A minibinder for the mitochondrial 10 kDa heat shock protein

Target sequence: MAGQAFRKFLPLFDRVLVERSAAETVTKGGIMLPEKSQGKVLQATVVAVGSGSKGKTGEIQPVSVKVGDKVLLPEYGGTKVVLDDKDYFLFRDGDILGKYVD

Starting binder sequence: SEEMYQRYLRGAREEIIGHLEEVIRETQDPDLRREAEEMLAIVEANPNFNIQEHDEHYARLLEIFFRGQ

Modelled complex:
Amino acid sequence: MAGQAFRKFLPLFDRVLVERSAAETVTKGGIMLPEKSQGKVLQATVVAVGSGSKGKTGEIQPVSVKVGDKVLLPEYGGTKVVLDDKDYFLFRDGDILGKYVD
Amino acid sequence: SEEMYQRYLRGAREEIIGHLEEVIRETQDPDLRREAEEMLAIVEANPNFNIQEHDEHYARLLEIFFRGQ
């Protein structure tokens, strides 16, 4: 959905658009967890990627992830993007810490 | 080279301007038009505008272009 929309309209360069995994806000017993006990969610799913950045020597440095990848985000950084009232986060490819592989 | 990289960045700036002008011309949403006009003014005010250095402006542009579809 979001990933398909972006590949035609704005070159993302070295940016990756992600959707953070949902934080657990209640226990299995239905008790609401306090905000400070929920920990920052650093896992995300890639929903759109750029084609890469052009370096000063002219080579394209492609992004290291693809749509659908599960990734680990840094604790800080990223820029929130709100599309159709849903929150996504824009990260530079080089700032993503890693991806989960099978 | 540095010169080829700067030419590439200026081309990207021109593309952004063209898309913003298209949104302004075609949208039926006055809020979207206003947001696109504000971004156009920011981009046009800086002849060396480099979107790769401006994460917040990048996010705004992404939202504008998504809504302008």
């Amino acid at each position: 959905m979001a990933g398909q929309a972006f590949r035609k309209f704005l070159p993302l360069f070295d940016r990756v658009l992600v959707e953070r995994s949902a934080a657990e806000t209640v226990t299995k017993g239905g008790i609401m967890l306090p905000e400070k006990s929920q920990g920052k969610v650093l896992q995300a799913t890639v929903v759109a990627v750029g084609s890469g950045s052009k370096g000063k020597t002219g080579e394209i440095q492609p992004v290291s992830v693809k749509v659908g990848d599960k990734v680990l985000l840094p604790e800080y950084g990223g820029t929130k993007v709100v599309l159709d009232d849903k929150d996504y986060f824009l990260f530079r490819d080089g700032d993503i810490l890693g991806k989960y592989v099978d | 080279s540095e010169e080829m990289y700067q030419r590439y960045l200026r081309g990207a700036r021109e593309e952004i301007i063209g898309h913003l002008e298209e949104v302004i011309r075609e949208t039926q949403d006055p809020d979207l038009r206003r947001e696109a006009e504000e971004m156009l003014a920011i981009v046009e005010a800086n002849p060396n505008f480099n979107i790769q250095e401006h994460d917040e402006h990048y996010a705004r542009l992404l939202e504008i272009f998504f809504r302008g579809q």

The target site includes an N-terminal stretch from Ala5 to Phe13, a patch around Gly52 and Ile60, and strands bearing Arg15, Val81 and Arg92. Every structure and binding effect here, however plausible, is computed rather than measured. Each candidate carries edits to the parent, the best binder so far. The first parent has no reliably modelled position on the target.

With valine in place of Asn50, is binding tighter, looser or the same? Looser, by prediction. This loop edit removes a polar amide, but neither design is placed reliably enough for contacts to explain the loss.

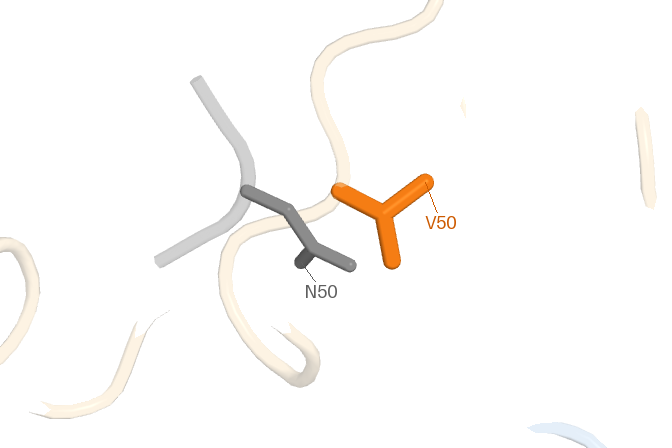
Valine in place of Asn50, with no target residue near enough to draw; close-ups show old side chains in gray, new ones in orange and target residues in blue. Throughout, dashed lines are the polar contacts of just the one model drawn; the description keeps to bonds found in a majority of the models.

What is the effect of valine in place of Gln69? Unfavourable: predicted binding suffers. The binder's last residue becomes hydrophobic, and the complex stays too uncertain to interpret.

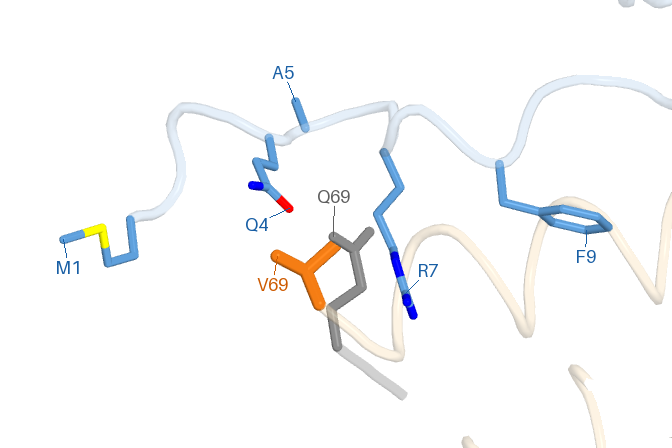
Valine in place of Gln69, with target Ala5, Arg7 and Phe9.

Should the candidate with glutamate in place of Ile51 bind worse than the parent? Yes, it is expected to. The loop gains a negative charge, with no dependable contacts before or after.

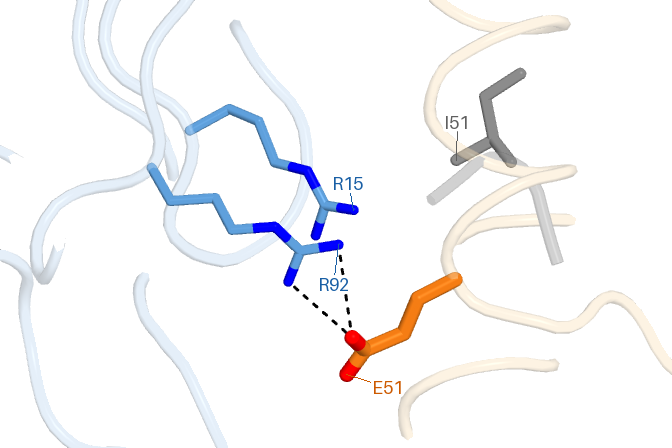
Glutamate in place of Ile51, overlaid, with target Arg15 and Arg92.

Does arginine in place of Ile51 damage the interface? Yes, modelled binding suffers. The placement remains uncertain, and neither charge helps here on its own.

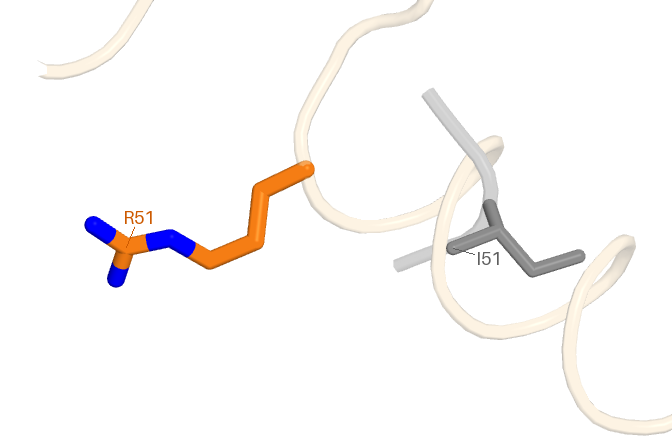
Arginine in place of Ile51, overlaid, with no target residue in range.

What is the verdict on leucine in place of Ala12, glutamate in place of Ile51 and glycine in place of Glu53? Far tighter predicted binding, and this candidate becomes the parent. In the first helix, the leucine rests against target Pro11 and Phe13. In the loop, the glutamate also meets Phe13, while the glycine grazes target Arg92. Leucine plausibly covers hydrophobic surface beyond alanine's reach, but no single edit can take the credit, and the glutamate alone is unfavourable.

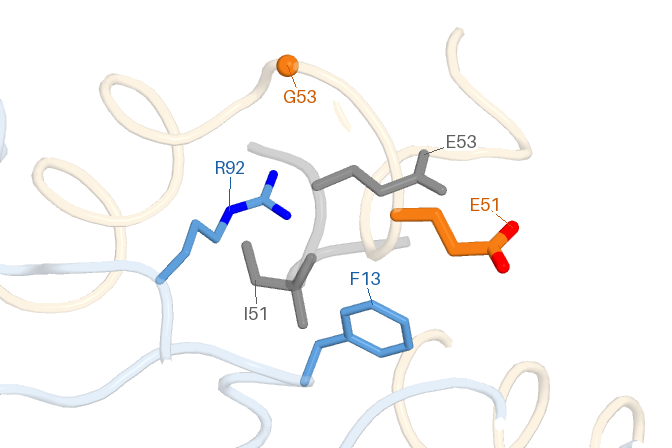
Glutamate in place of Ile51 and glycine in place of Glu53, overlaid, with target Phe13 and Arg92.

How does glutamate in place of Tyr58 affect binding? Very unfavourably, by prediction. This third-helix tyrosine hydrogen-bonds to the backbone of target Pro11 and lies against target Leu12 and Arg15. Glutamate offers neither the ring nor the hydrogen-bond donor, which may be why the binder's placement becomes uncertain.

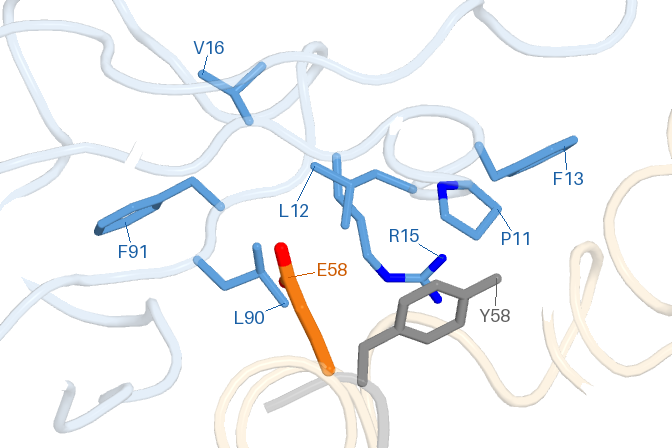
Glutamate in place of Tyr58, overlaid, with target Pro11, Leu12 and Arg15.

Should arginine in place of Glu63 make binding worse? Yes, computed binding falls below the parent's. A hydrogen bond from the third helix to the backbone of target Val82 gives way to contact with target Leu83, apparently a poor exchange.

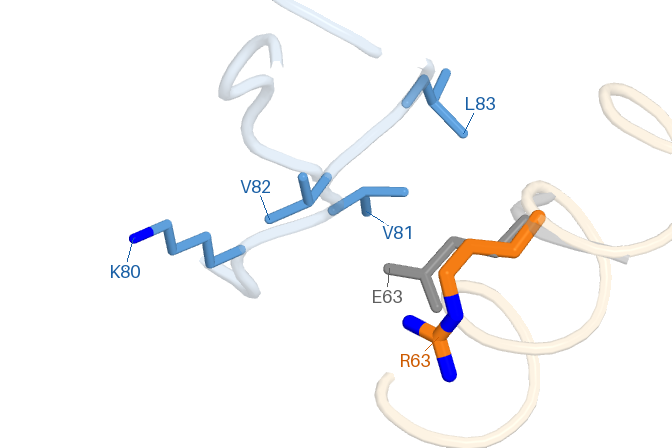
Arginine in place of Glu63, with target Lys80 through Leu83.

Does leucine in place of Gln69 harm the interface? Yes, predicted binding suffers badly. The glutamine hydrogen-bonds to the backbone of target Ala5. Leucine's side chain cannot, so the binder's end may lose an anchor, and no trustworthy complex emerges.

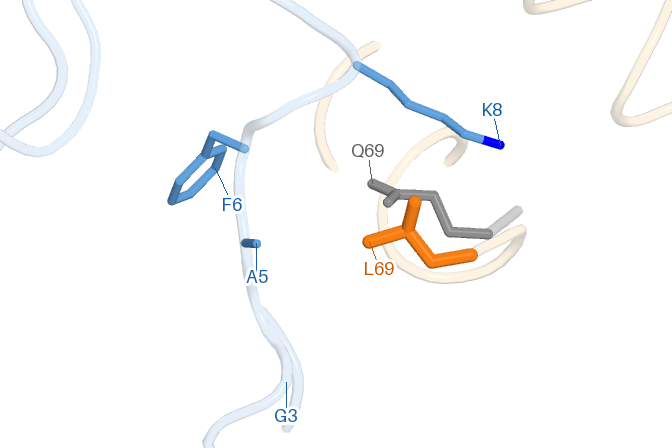
Leucine in place of Gln69, with target Ala5, Phe6 and Lys8.

Does tryptophan in place of Leu62 tighten binding, loosen it or leave it alone? It greatly loosens modelled binding. The leucine, in the third helix, nestles among target Leu10, Leu12 and Val81. Tryptophan is probably too bulky for that space, though its own position is uncertain.

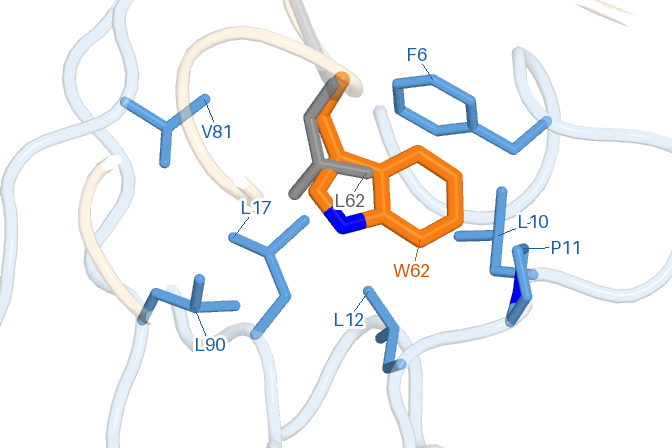
Tryptophan in place of Leu62, overlaid, with target Leu10, Leu12 and Val81.

What comes of tyrosine in place of Leu9, tryptophan in place of Glu15 and alanine in place of Ile16? Predicted binding suffers greatly. Along the parent's first helix, Leu9 meets target Phe13, Glu15 brushes target Phe9 and Pro11, and Ile16 leans on that proline. Added bulk or lost hydrophobic contact could spoil the fit, but the candidate's placement is unreliable and the causes cannot be separated.

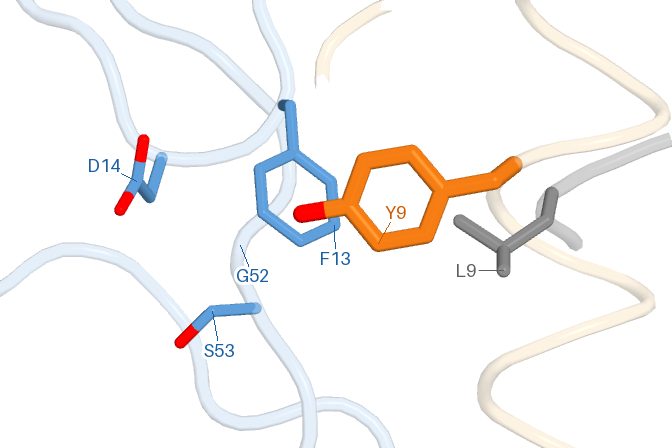
Tyrosine in place of Leu9, overlaid, with target Phe13 and Gly52.

Should we expect worse binding with aspartate in place of Ser1, methionine in place of Tyr8 and alanine in place of Glu63? Yes, far worse. Binder Ser1 only skims the target around Gly58, but Tyr8 touches target Phe13, Ser51, Gly52 and Ile60. Tyr8 and Glu63 also hydrogen-bond to the target backbone at Gly52 and Val82, respectively. Losing both bonds may help explain why no convincing complex remains.

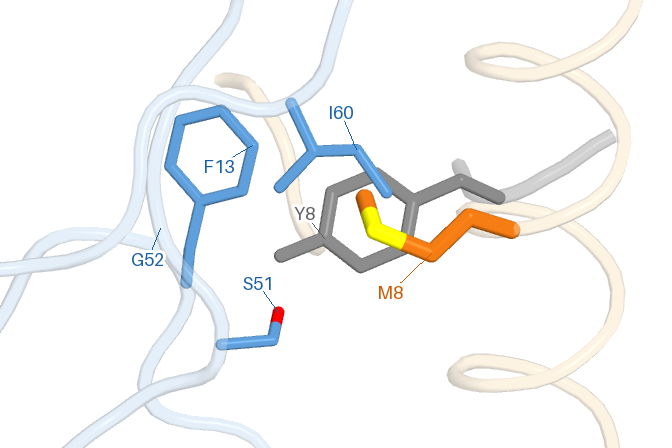
Methionine in place of Tyr8, with target Phe13, Ser51, Gly52 and Ile60.

Is the interface damaged by asparagine in place of Asp55? Yes, severely, according to the prediction. This third-helix aspartate forms salt bridges with target Arg15 and Arg92. Asparagine is similar in size but neutral and leaves the placement in doubt, suggesting that the charge matters.

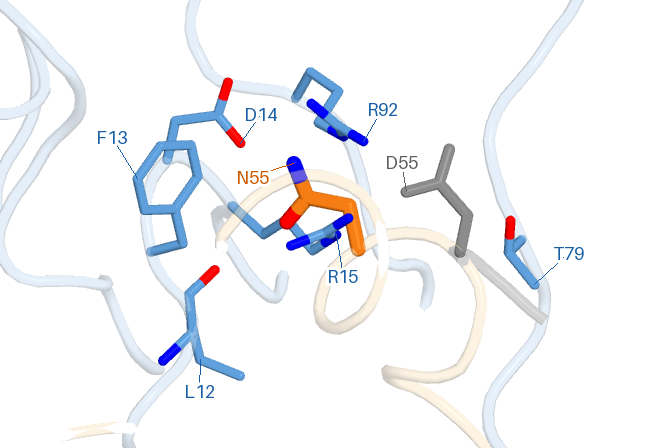
Asparagine in place of Asp55, overlaid, with target Arg15 and Arg92.

Is binding tighter, looser or unchanged with glutamine in place of His19? Tighter, as modelled, and the edit is carried forward. The histidine makes no consistent contact, whereas glutamine reaches from the first helix to target Lys8 and hydrogen-bonds to the backbone of target Phe9. Binder Leu12 gains contact with Phe9 and binder Glu15 settles against target Phe9 and Pro11, although binder Leu62 loses target Leu10. The flexible amide seems well suited to this exposed backbone.

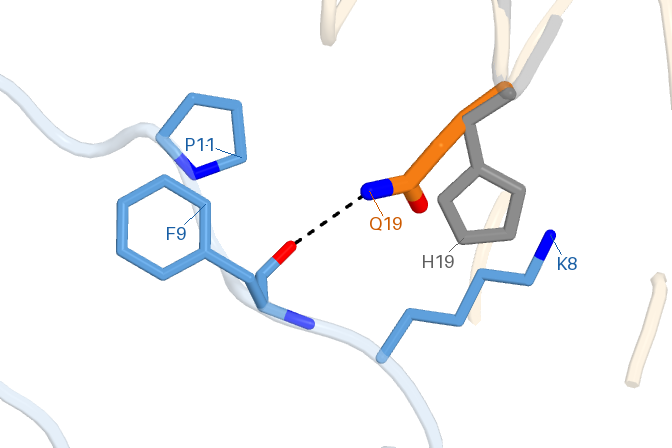
Glutamine in place of His19, with target Lys8, Phe9 and Pro11.

How would you characterise tyrosine in place of Leu62? Strongly unfavourable for predicted binding. The parent's leucine sits among target Leu12, Val81 and Leu90, while the candidate cannot be placed with confidence. As with tryptophan, a large aromatic side chain probably crowds this hydrophobic patch.

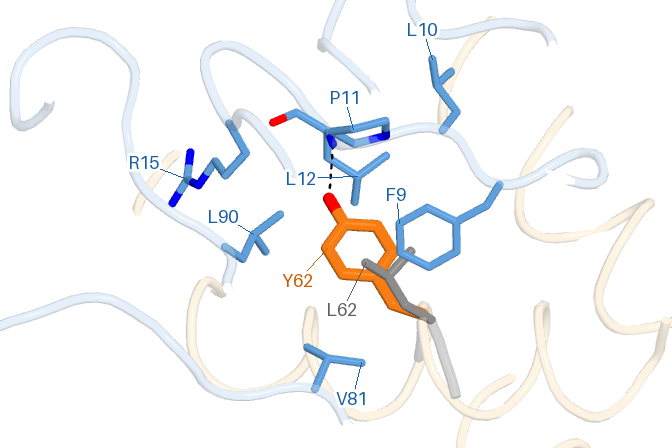
Tyrosine in place of Leu62, with target Leu12, Val81 and Leu90.

Should the candidate with glutamine in place of Tyr8 bind worse than the parent? Yes, far worse in the prediction. Glutamine keeps contact with target Ile60 and hydrogen-bonds to target Ser51, but gives up target Phe13 and Gly52. Binder Glu15 also loses target Pro11, and the backbone of binder Asn50 loses its bond to target Arg15. A new hydrogen bond apparently cannot replace the broad ring.

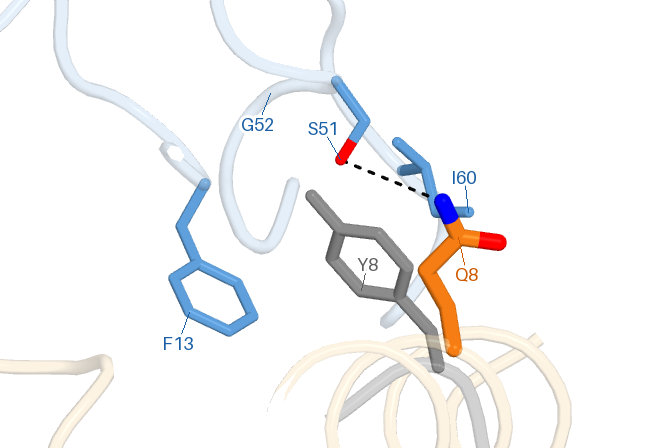
Glutamine in place of Tyr8, with target Phe13, Ser51, Gly52 and Ile60.

Does valine in place of Asn50 damage the present parent's interface? No, predicted binding benefits, and this candidate becomes the parent. Both residues touch target Phe13 and hydrogen-bond through their backbone to target Arg15, and binder Asp55 loses its salt bridge to that arginine, so the contacts alone do not explain the gain. Valine may suit the phenylalanine ring better, but only once the loop is seated, which would fit its loss in the starting design.

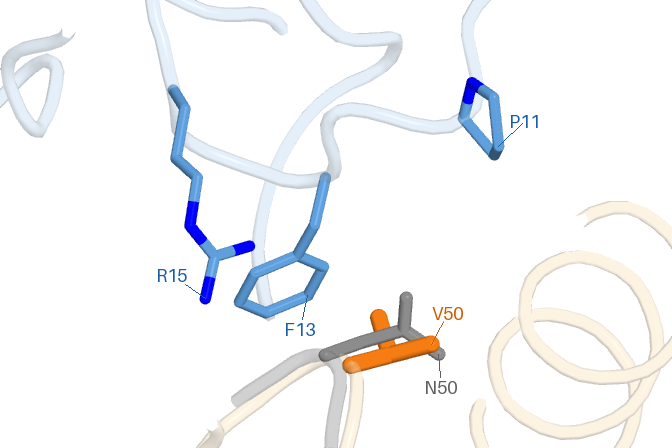
Valine in place of Asn50, with target Pro11, Phe13 and Arg15.

What is the verdict on glutamine in place of Glu2, valine in place of Glu51 and glutamate in place of Tyr58? Far looser computed binding. In the parent, Glu2 pairs with target Lys54, and Glu51 touches target Phe13 while its backbone bonds to target Arg92. Tyr58 engages target Pro11, Leu12, Arg15 and Leu90. The candidate has no dependable placement. Glutamate at 58 is very damaging alone in an earlier parent and may suffice to explain this.

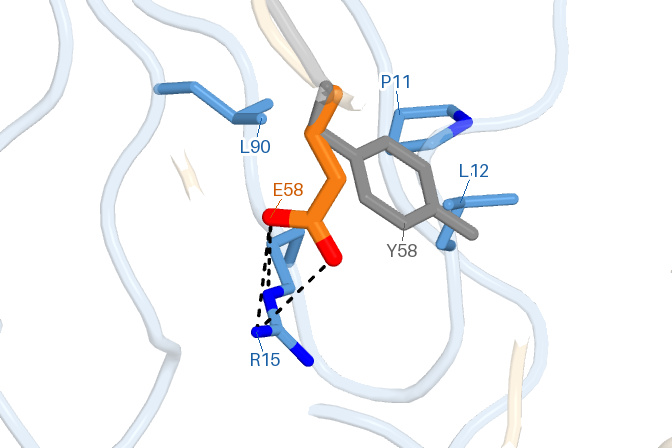
Glutamate in place of Tyr58, with target Pro11, Leu12, Arg15 and Leu90.

The best design overall carries Leu12, Gln19, Val50, Glu51 and Gly53. Its interface is confidently modelled, and it is predicted to bind far better than the start.

Its sequence: SEEMYQRYLRGLREEIIGQLEEVIRETQDPDLRREAEEMLAIVEANPNFVEQGHDEHYARLLEIFFRGQ

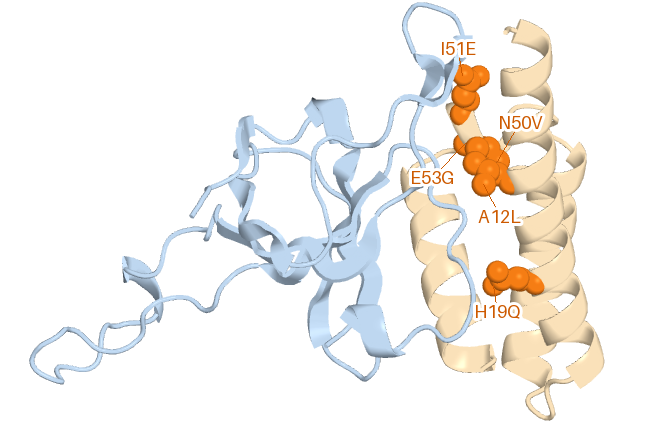
The final complex, with the target pale blue, the binder pale orange and side chains that differ from the start as orange spheres.

The predictions favor a binder that covers target Pro11 and Phe13 with hydrophobic side chains, here binder Tyr5, Tyr8, Leu9, Leu12, Ile16 and Val50. They favor tyrosines at binder positions 8 and 58, each combining a broad ring with a hydrogen bond to the target backbone, a leucine-sized residue at 62, and a negative charge at 55 facing target Arg92. Binder Gln19, Glu63 and Gln69 add further bonds to the target backbone. Binder Glu2 and Glu22 pair with target lysines, and binder Phe65 and Phe66 cover target Phe6, though none of these four is tested alone.

The edits to avoid are large aromatics at 62, glutamine at 8, glutamate at 58, neutral asparagine at 55, arginine at 63 and aliphatic side chains at 69. Loop edits are best judged in context, since valine at 50 lowers predicted binding in one parent and raises it in another.